# Mutating a minibinder against a TetR family regulator

Target, a TetR family transcriptional regulator from Anaerostipes (possibly one domain): MKKREDLRVVKTKANLKRVLKKLLRKKPIRKITVTELAREAVINKGTFYLHYSDIYDLYEEVILEHIEGTLGNLDYYMEFFTNPKMFVKKFLEDFDFGRLEKTFPYLHEDEHKLPLPLIVTNTLSERLMSTGLLEDTMKNKVKLTVAISCITEPFIQMREEADLICEIAGEVISNMF

Starting binder: SFAEAYREFLALPDPEAFIREVLRMALGDADPATVDEKLKDPEIRRQVELIVEILERLLDYAERRERRQ

The site was largely helical. Binder helix 1 lay against target residues from S125 to T145, and helix 2 met K143. Helix 4 ran from V146 and E153 past L118 to an acidic patch comprising target D57, E60, E68 and E126. All mutations were in the binder, and residues numbered above 100 belong to the target. Structures and outcomes alike were computed, and nothing was measured. The starting binder served as the first lead.

## 1. F2L + Y6D

The first candidate carried F2L + Y6D. F2 had rested against target S125, E126, M129 and K141, while Y6 touched and hydrogen-bonded to T145. Predicted affinity decreased sharply, and no reliable binding arrangement emerged. Losing two aromatic rings probably undermined helix 1's hold, although their effects could not be separated.

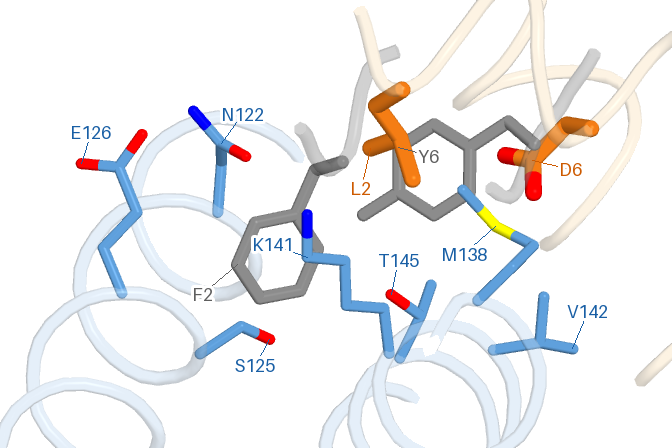
F2L + Y6D near target S125, E126, K141 and T145, with old side chains gray, new ones orange and target residues blue. Dashes in these pictures mark polar contacts in a single prediction; some don't hold up in repeat predictions, and the text doesn't count them.

## 2. I51V

I51V shortened a side chain that lay against target V146. The candidate ranked worse. Valine still reached V146, and binder L58 gained contact with T121, so the contacts offered no clear explanation. One fewer carbon may have left the hydrophobic fit looser.

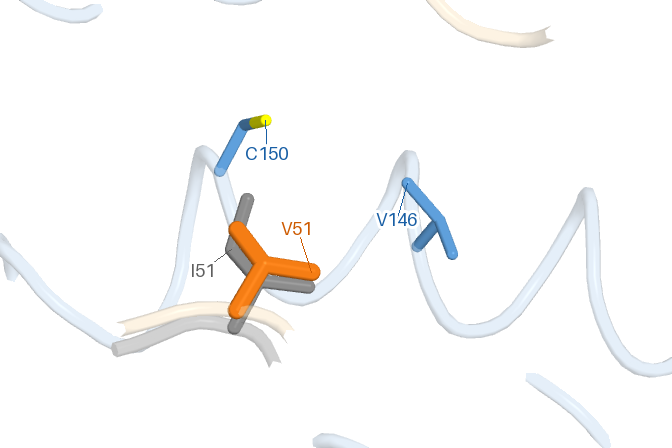
I51V beside target V146 and C150.

## 3. S1W + E8V

In S1W + E8V, the terminal serine had only grazed target K141, and E8 had leaned on M138. Computed binding went down steeply. The complex could not be modelled with confidence, leaving it unclear whether the added bulk or the lost glutamate mattered more.

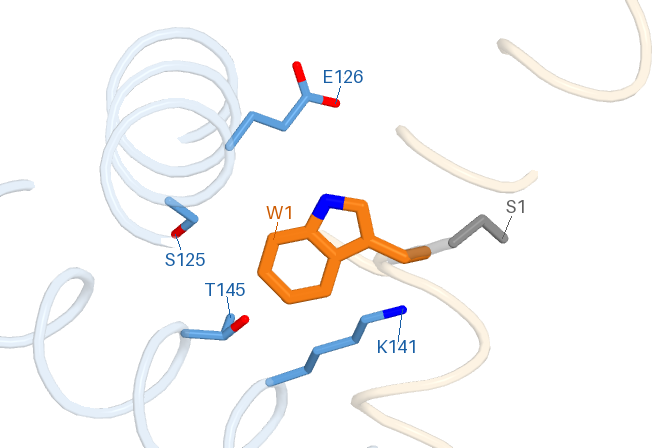
S1W with target S125, E126, K141 and T145.

## 4. E8D + F9L

E8D + F9L reduced the side chains covering target M138 and V142, respectively. The pair was predicted to be very damaging. D8 scarcely reached M138, while L9 stayed on V142. Thinner coverage of these hydrophobic residues probably outweighed a new salt bridge from binder D29 to K139.

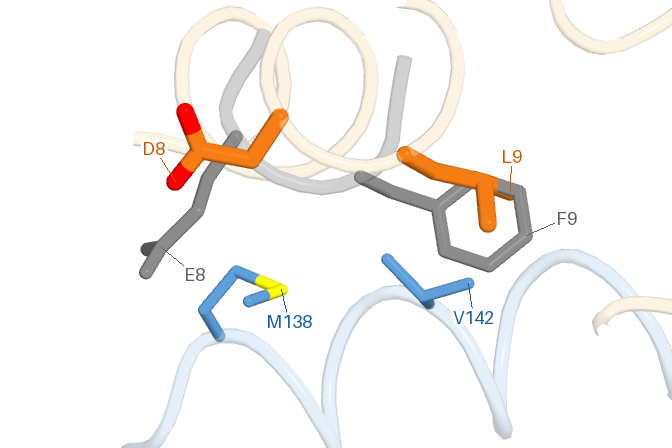
E8D + F9L facing target M138 and V142.

## 5. F2N

F2N put a small amide in place of the ring lying on target S125, E126, M129 and K141. It ranked far worse than the current lead. N2 hydrogen-bonded to N122 and S125 but gave up the ring's packing, suggesting that polar bonds could not replace a broad nonpolar surface here.

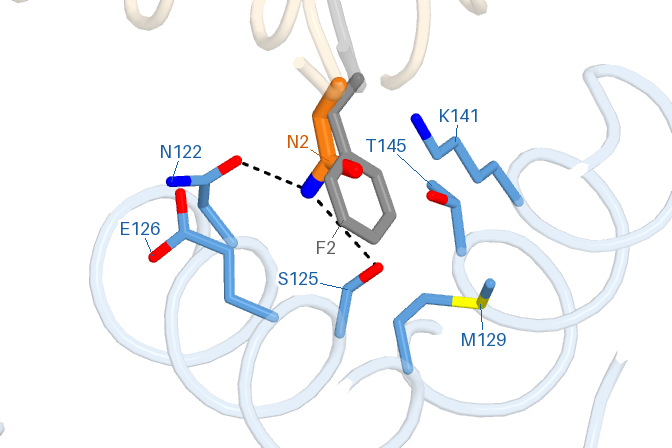
F2N among target N122, S125, E126, M129 and K141.

## 6. R65D

R65D reversed the charge of an arginine that touched target L64 and formed salt bridges with target E68 and E126. Predicted affinity decreased greatly. Aspartate lost both bridges and hardly met L64. A short, negative side chain was probably ill suited to these acidic neighbors.

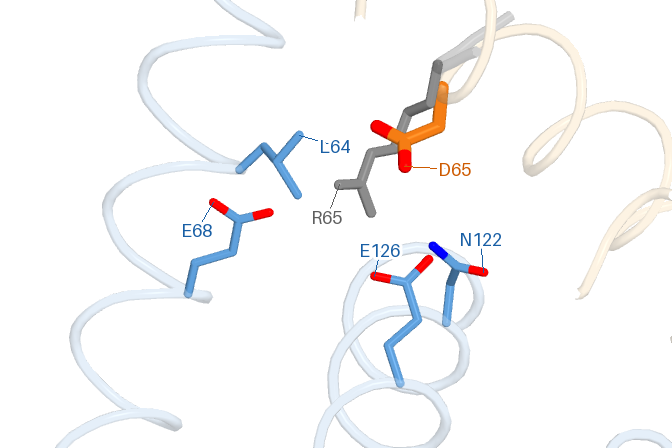
R65D near target L64, E68 and E126.

## 7. F2Y

F2Y added a hydroxyl to the ring that contacted target S125, E126, M129 and K141. This candidate was inferior by the score. Tyrosine hydrogen-bonded to the side chain and backbone of S125 and kept most of the packing, but lost M129. Accommodating the hydroxyl may have drawn the ring away from that methionine.

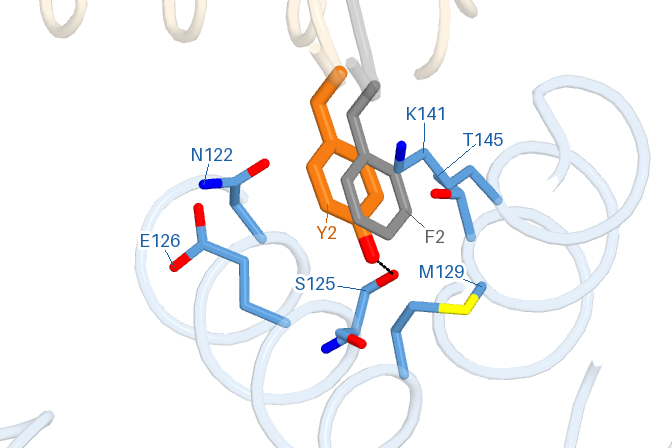
F2Y with target S125, E126, M129 and K141.

## 8. R57M + R64F + R65K

R57M + R64F + R65K replaced three arginines. Binder R57 had touched target L118, R64 had paired with target E60, and R65 had met target L64, E68 and E126. Computed binding went down. M57 retained L118, and K65 kept both salt bridges and hydrogen-bonded to N122, though it lost L64. F64 merely brushed E60, making that lost bridge a plausible but unisolated cause.

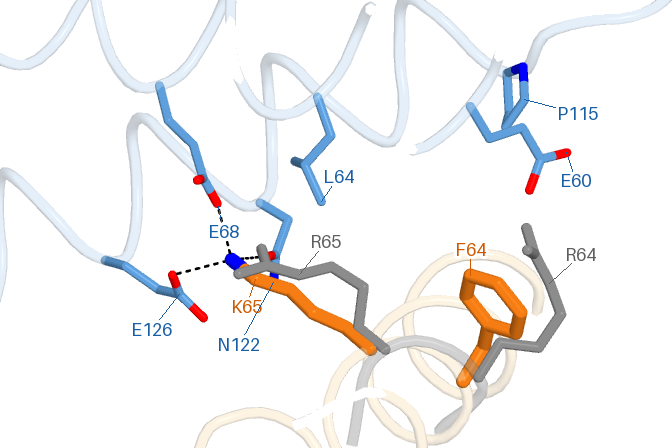
R64F + R65K opposite target E60, L64, E68 and E126.

## 9. F2M + R68I

F2M + R68I altered both ends of the interface: the ring on target S125, E126, M129 and K141, and an arginine bridging to target D57 and E60. The candidate ranked worse. M2 missed M129, and I68 made no lasting target contact. Either loss could have contributed, despite small gains elsewhere.

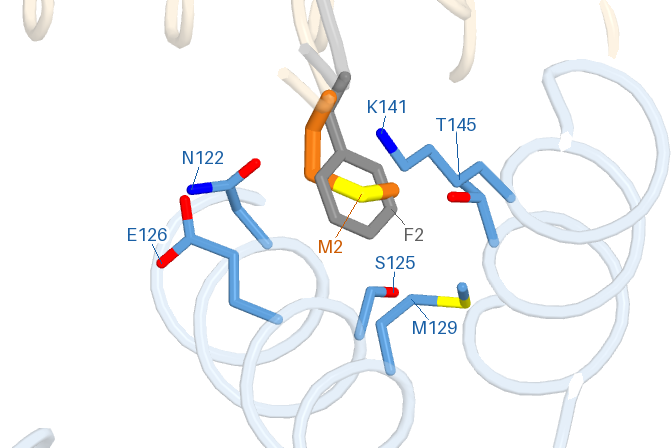
F2M near target S125, E126, M129 and K141.

## 10. Y6F

Y6F removed only the hydroxyl from the tyrosine that touched and hydrogen-bonded to target T145. The mutation was predicted to be severely damaging, and the binder's placement became uncertain. The hydrogen bond therefore seemed to help position helix 1. Its loss might also have been enough to explain candidate 1.

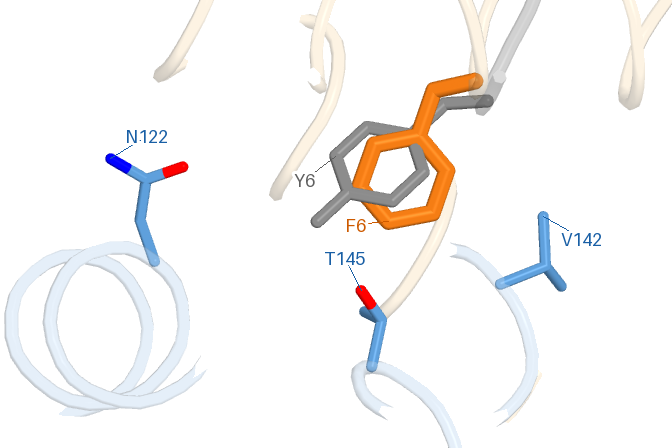
Y6F beside target V142 and T145.

## 11. I54Q

I54Q exchanged a hydrophobic residue, nestled against target S149 and E153, for an amide. Predicted affinity increased, and this candidate became the current lead. Q54 hydrogen-bonded to T121, S149 and T152 while touching L118 and E153. Binder I51 and L58 also gained contacts with S149 and T121, respectively. A longer, polar side chain apparently suited this hydroxyl-rich spot.

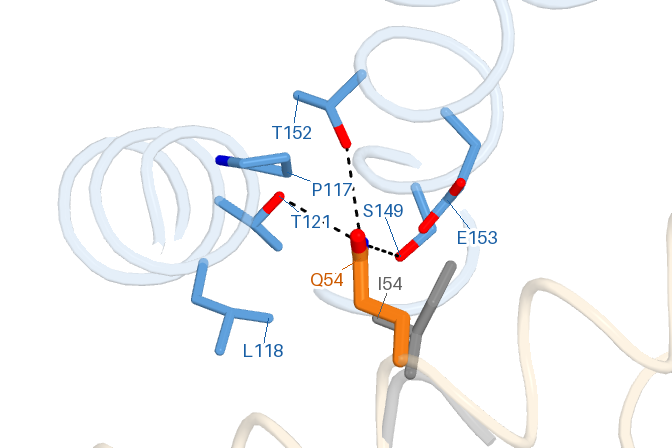
I54Q among target L118, T121, S149, T152 and E153.

## 12. S1W + V22F + R64F

S1W + V22F + R64F introduced three aromatic residues. S1 and V22 had lightly touched target K141 and V146, respectively, while R64 had paired with target E60. The candidate was far inferior by the score and yielded no dependable complex. Crowding or the lost charge could have been responsible. S1W had also appeared in candidate 3, but was never tested alone.

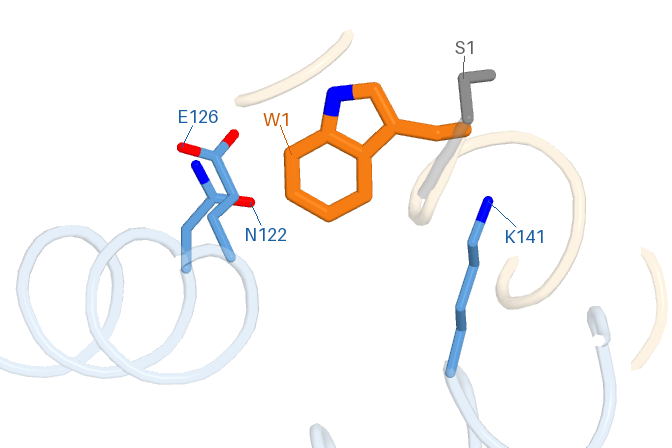
S1W near target N122, E126 and K141.

## 13. F9Y + A26G + Y61N

In F9Y + A26G + Y61N, F9 had covered target V142, A26 had skimmed V172, N175 and M176, and Y61 had spanned P115, L118, I119 and N122. Computed binding went far down, with no trustworthy arrangement to inspect. Removing the broad Y61 ring was one likely cost, though glycine could also have destabilized helix 2.

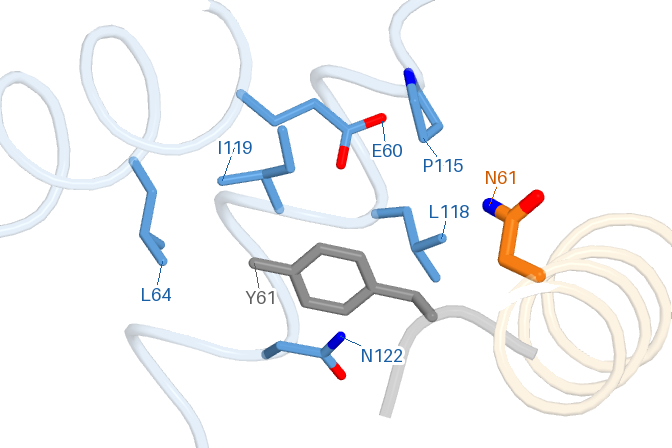
Y61N facing target P115, L118, I119 and N122.

## 14. F2W + M25L + L50R

F2W + M25L + L50R changed the ring on target S125, E126, M129 and K141, a methionine on K143, and a leucine just within reach of E153. The combination ranked better and became the current lead, retaining Q54.

W2 preserved the phenylalanine's contacts, including M129, L25 stayed on K143, and R50 settled against E153. Binder A26 gained contact with V172, although I51 lost V146. The larger ring and a positive charge near glutamate were both plausible benefits, but no mutation could be credited individually.

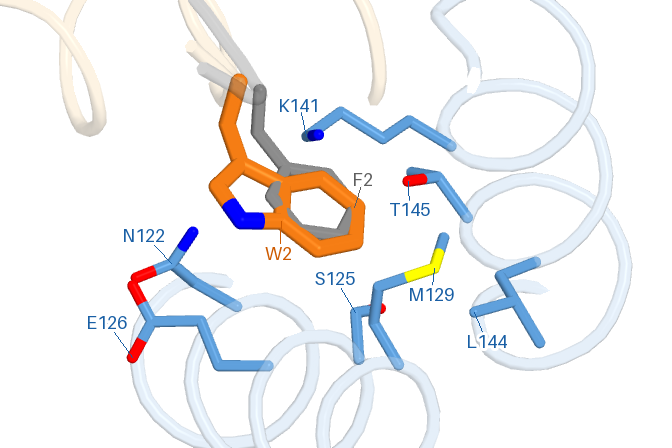
F2W against target S125, E126, M129 and K141.

## 15. F18Q + Q47R

F18Q + Q47R replaced two residues that had no persistent target contact. The pair was predicted to be advantageous, and both mutations joined the current lead. R47 formed a salt bridge with target E160, while Q18 remained out of contact. Binder I51 regained V146, though binder E43 now sat near the like-charged E160. The new bridge was the likeliest benefit, but an indirect effect of Q18 remained possible.

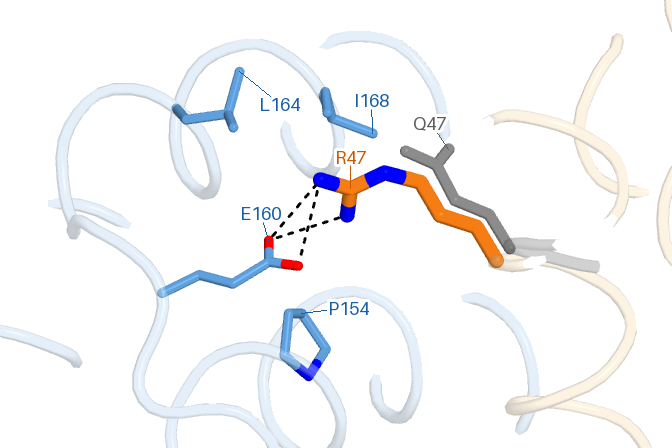
Q47R near target P154, E160 and L164.

## 16. L58E + R64Y

L58E + R64Y replaced a leucine on target L118 and T121 and the arginine paired with target E60. Predicted affinity decreased. E58 kept the same neighbors, while Y64 traded the salt bridge for a hydrogen bond to target D57. Binder A26 also lost its contact with V172 and its backbone hydrogen bond to N175. Placing a carboxylate against leucine and removing a charge pair may both have been costly.

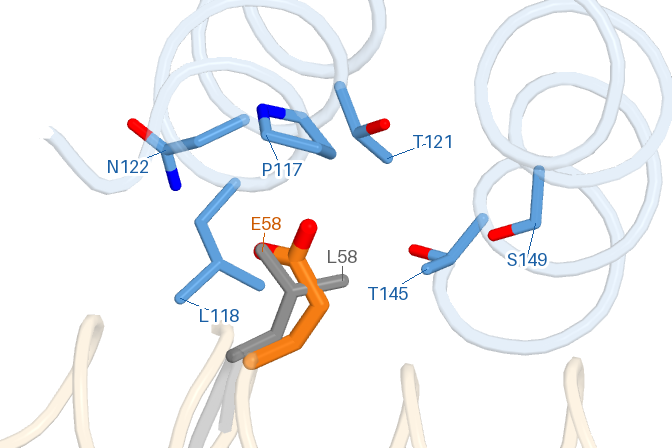
L58E beside target L118 and T121.

## 17. Q54H

Q54H replaced the glutamine that touched target L118 and E153 and hydrogen-bonded to T121, S149 and T152. The mutation was predicted to be tolerated, ranking about level with the current lead, which was kept. H54 lay against L118, S149 and E153 without those hydrogen bonds, while binder R50 gained a salt bridge with E153. Either that bridge compensated, or filling the site with a polar residue mattered more than the particular bonds.

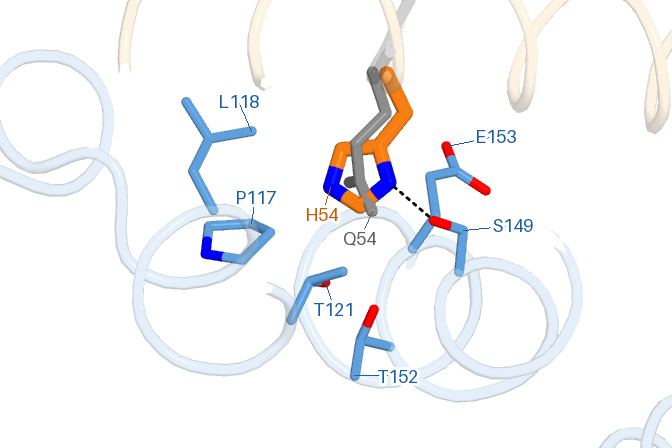
Q54H among target L118, T121, S149, T152 and E153.

## The final design and the target's preferences

Candidate 15 was the best overall and ranked far better than the starting binder. It carried F2W + F18Q + M25L + Q47R + L50R + I54Q, and its interface was predicted with confidence.

Final binder: SWAEAYREFLALPDPEAQIREVLRLALGDADPATVDEKLKDPEIRRRVERIVEQLERLLDYAERRERRQ

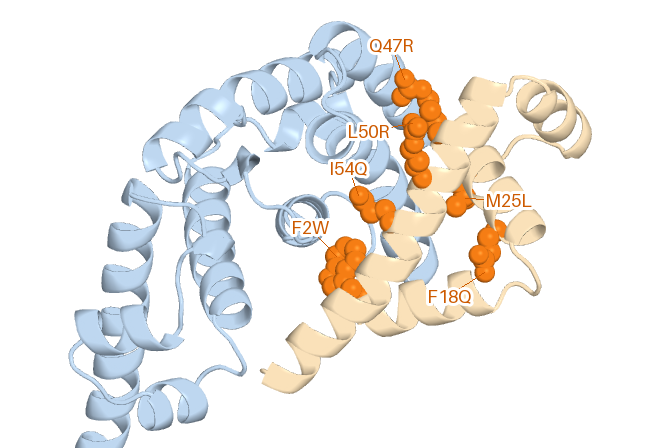
The final complex, with the target pale blue, the binder pale orange and side chains changed from the start as orange spheres.

On helix 1, the predictions favored a large aromatic residue at binder position 2 that reached target M129, as phenylalanine and tryptophan did. Position 6 called for tyrosine, with its hydroxyl bonded to T145. Keeping E8 and F9 was also favored, although they were never changed alone.

Along helix 4, isoleucine was preferred over valine at position 51, against target V146. Position 54 suited glutamine or histidine, near S149 and E153. Leucine at 58 and tyrosine at 61 covered the surface around L118. Positive side chains suited the acidic flanks, with binder R47 and R50 facing target E160 and E153, and R64, R65 and R68 near the patch around target D57 and E60. Apart from positions 51, 54 and 65, this helix's evidence came from combined mutations.

The predictions argued most directly against a small polar residue or tyrosine at binder position 2, removing the Y6 hydroxyl, shortening I51, and placing an acid at 65. More tentatively, they disfavored tryptophan at position 1 and aromatic replacements for R64.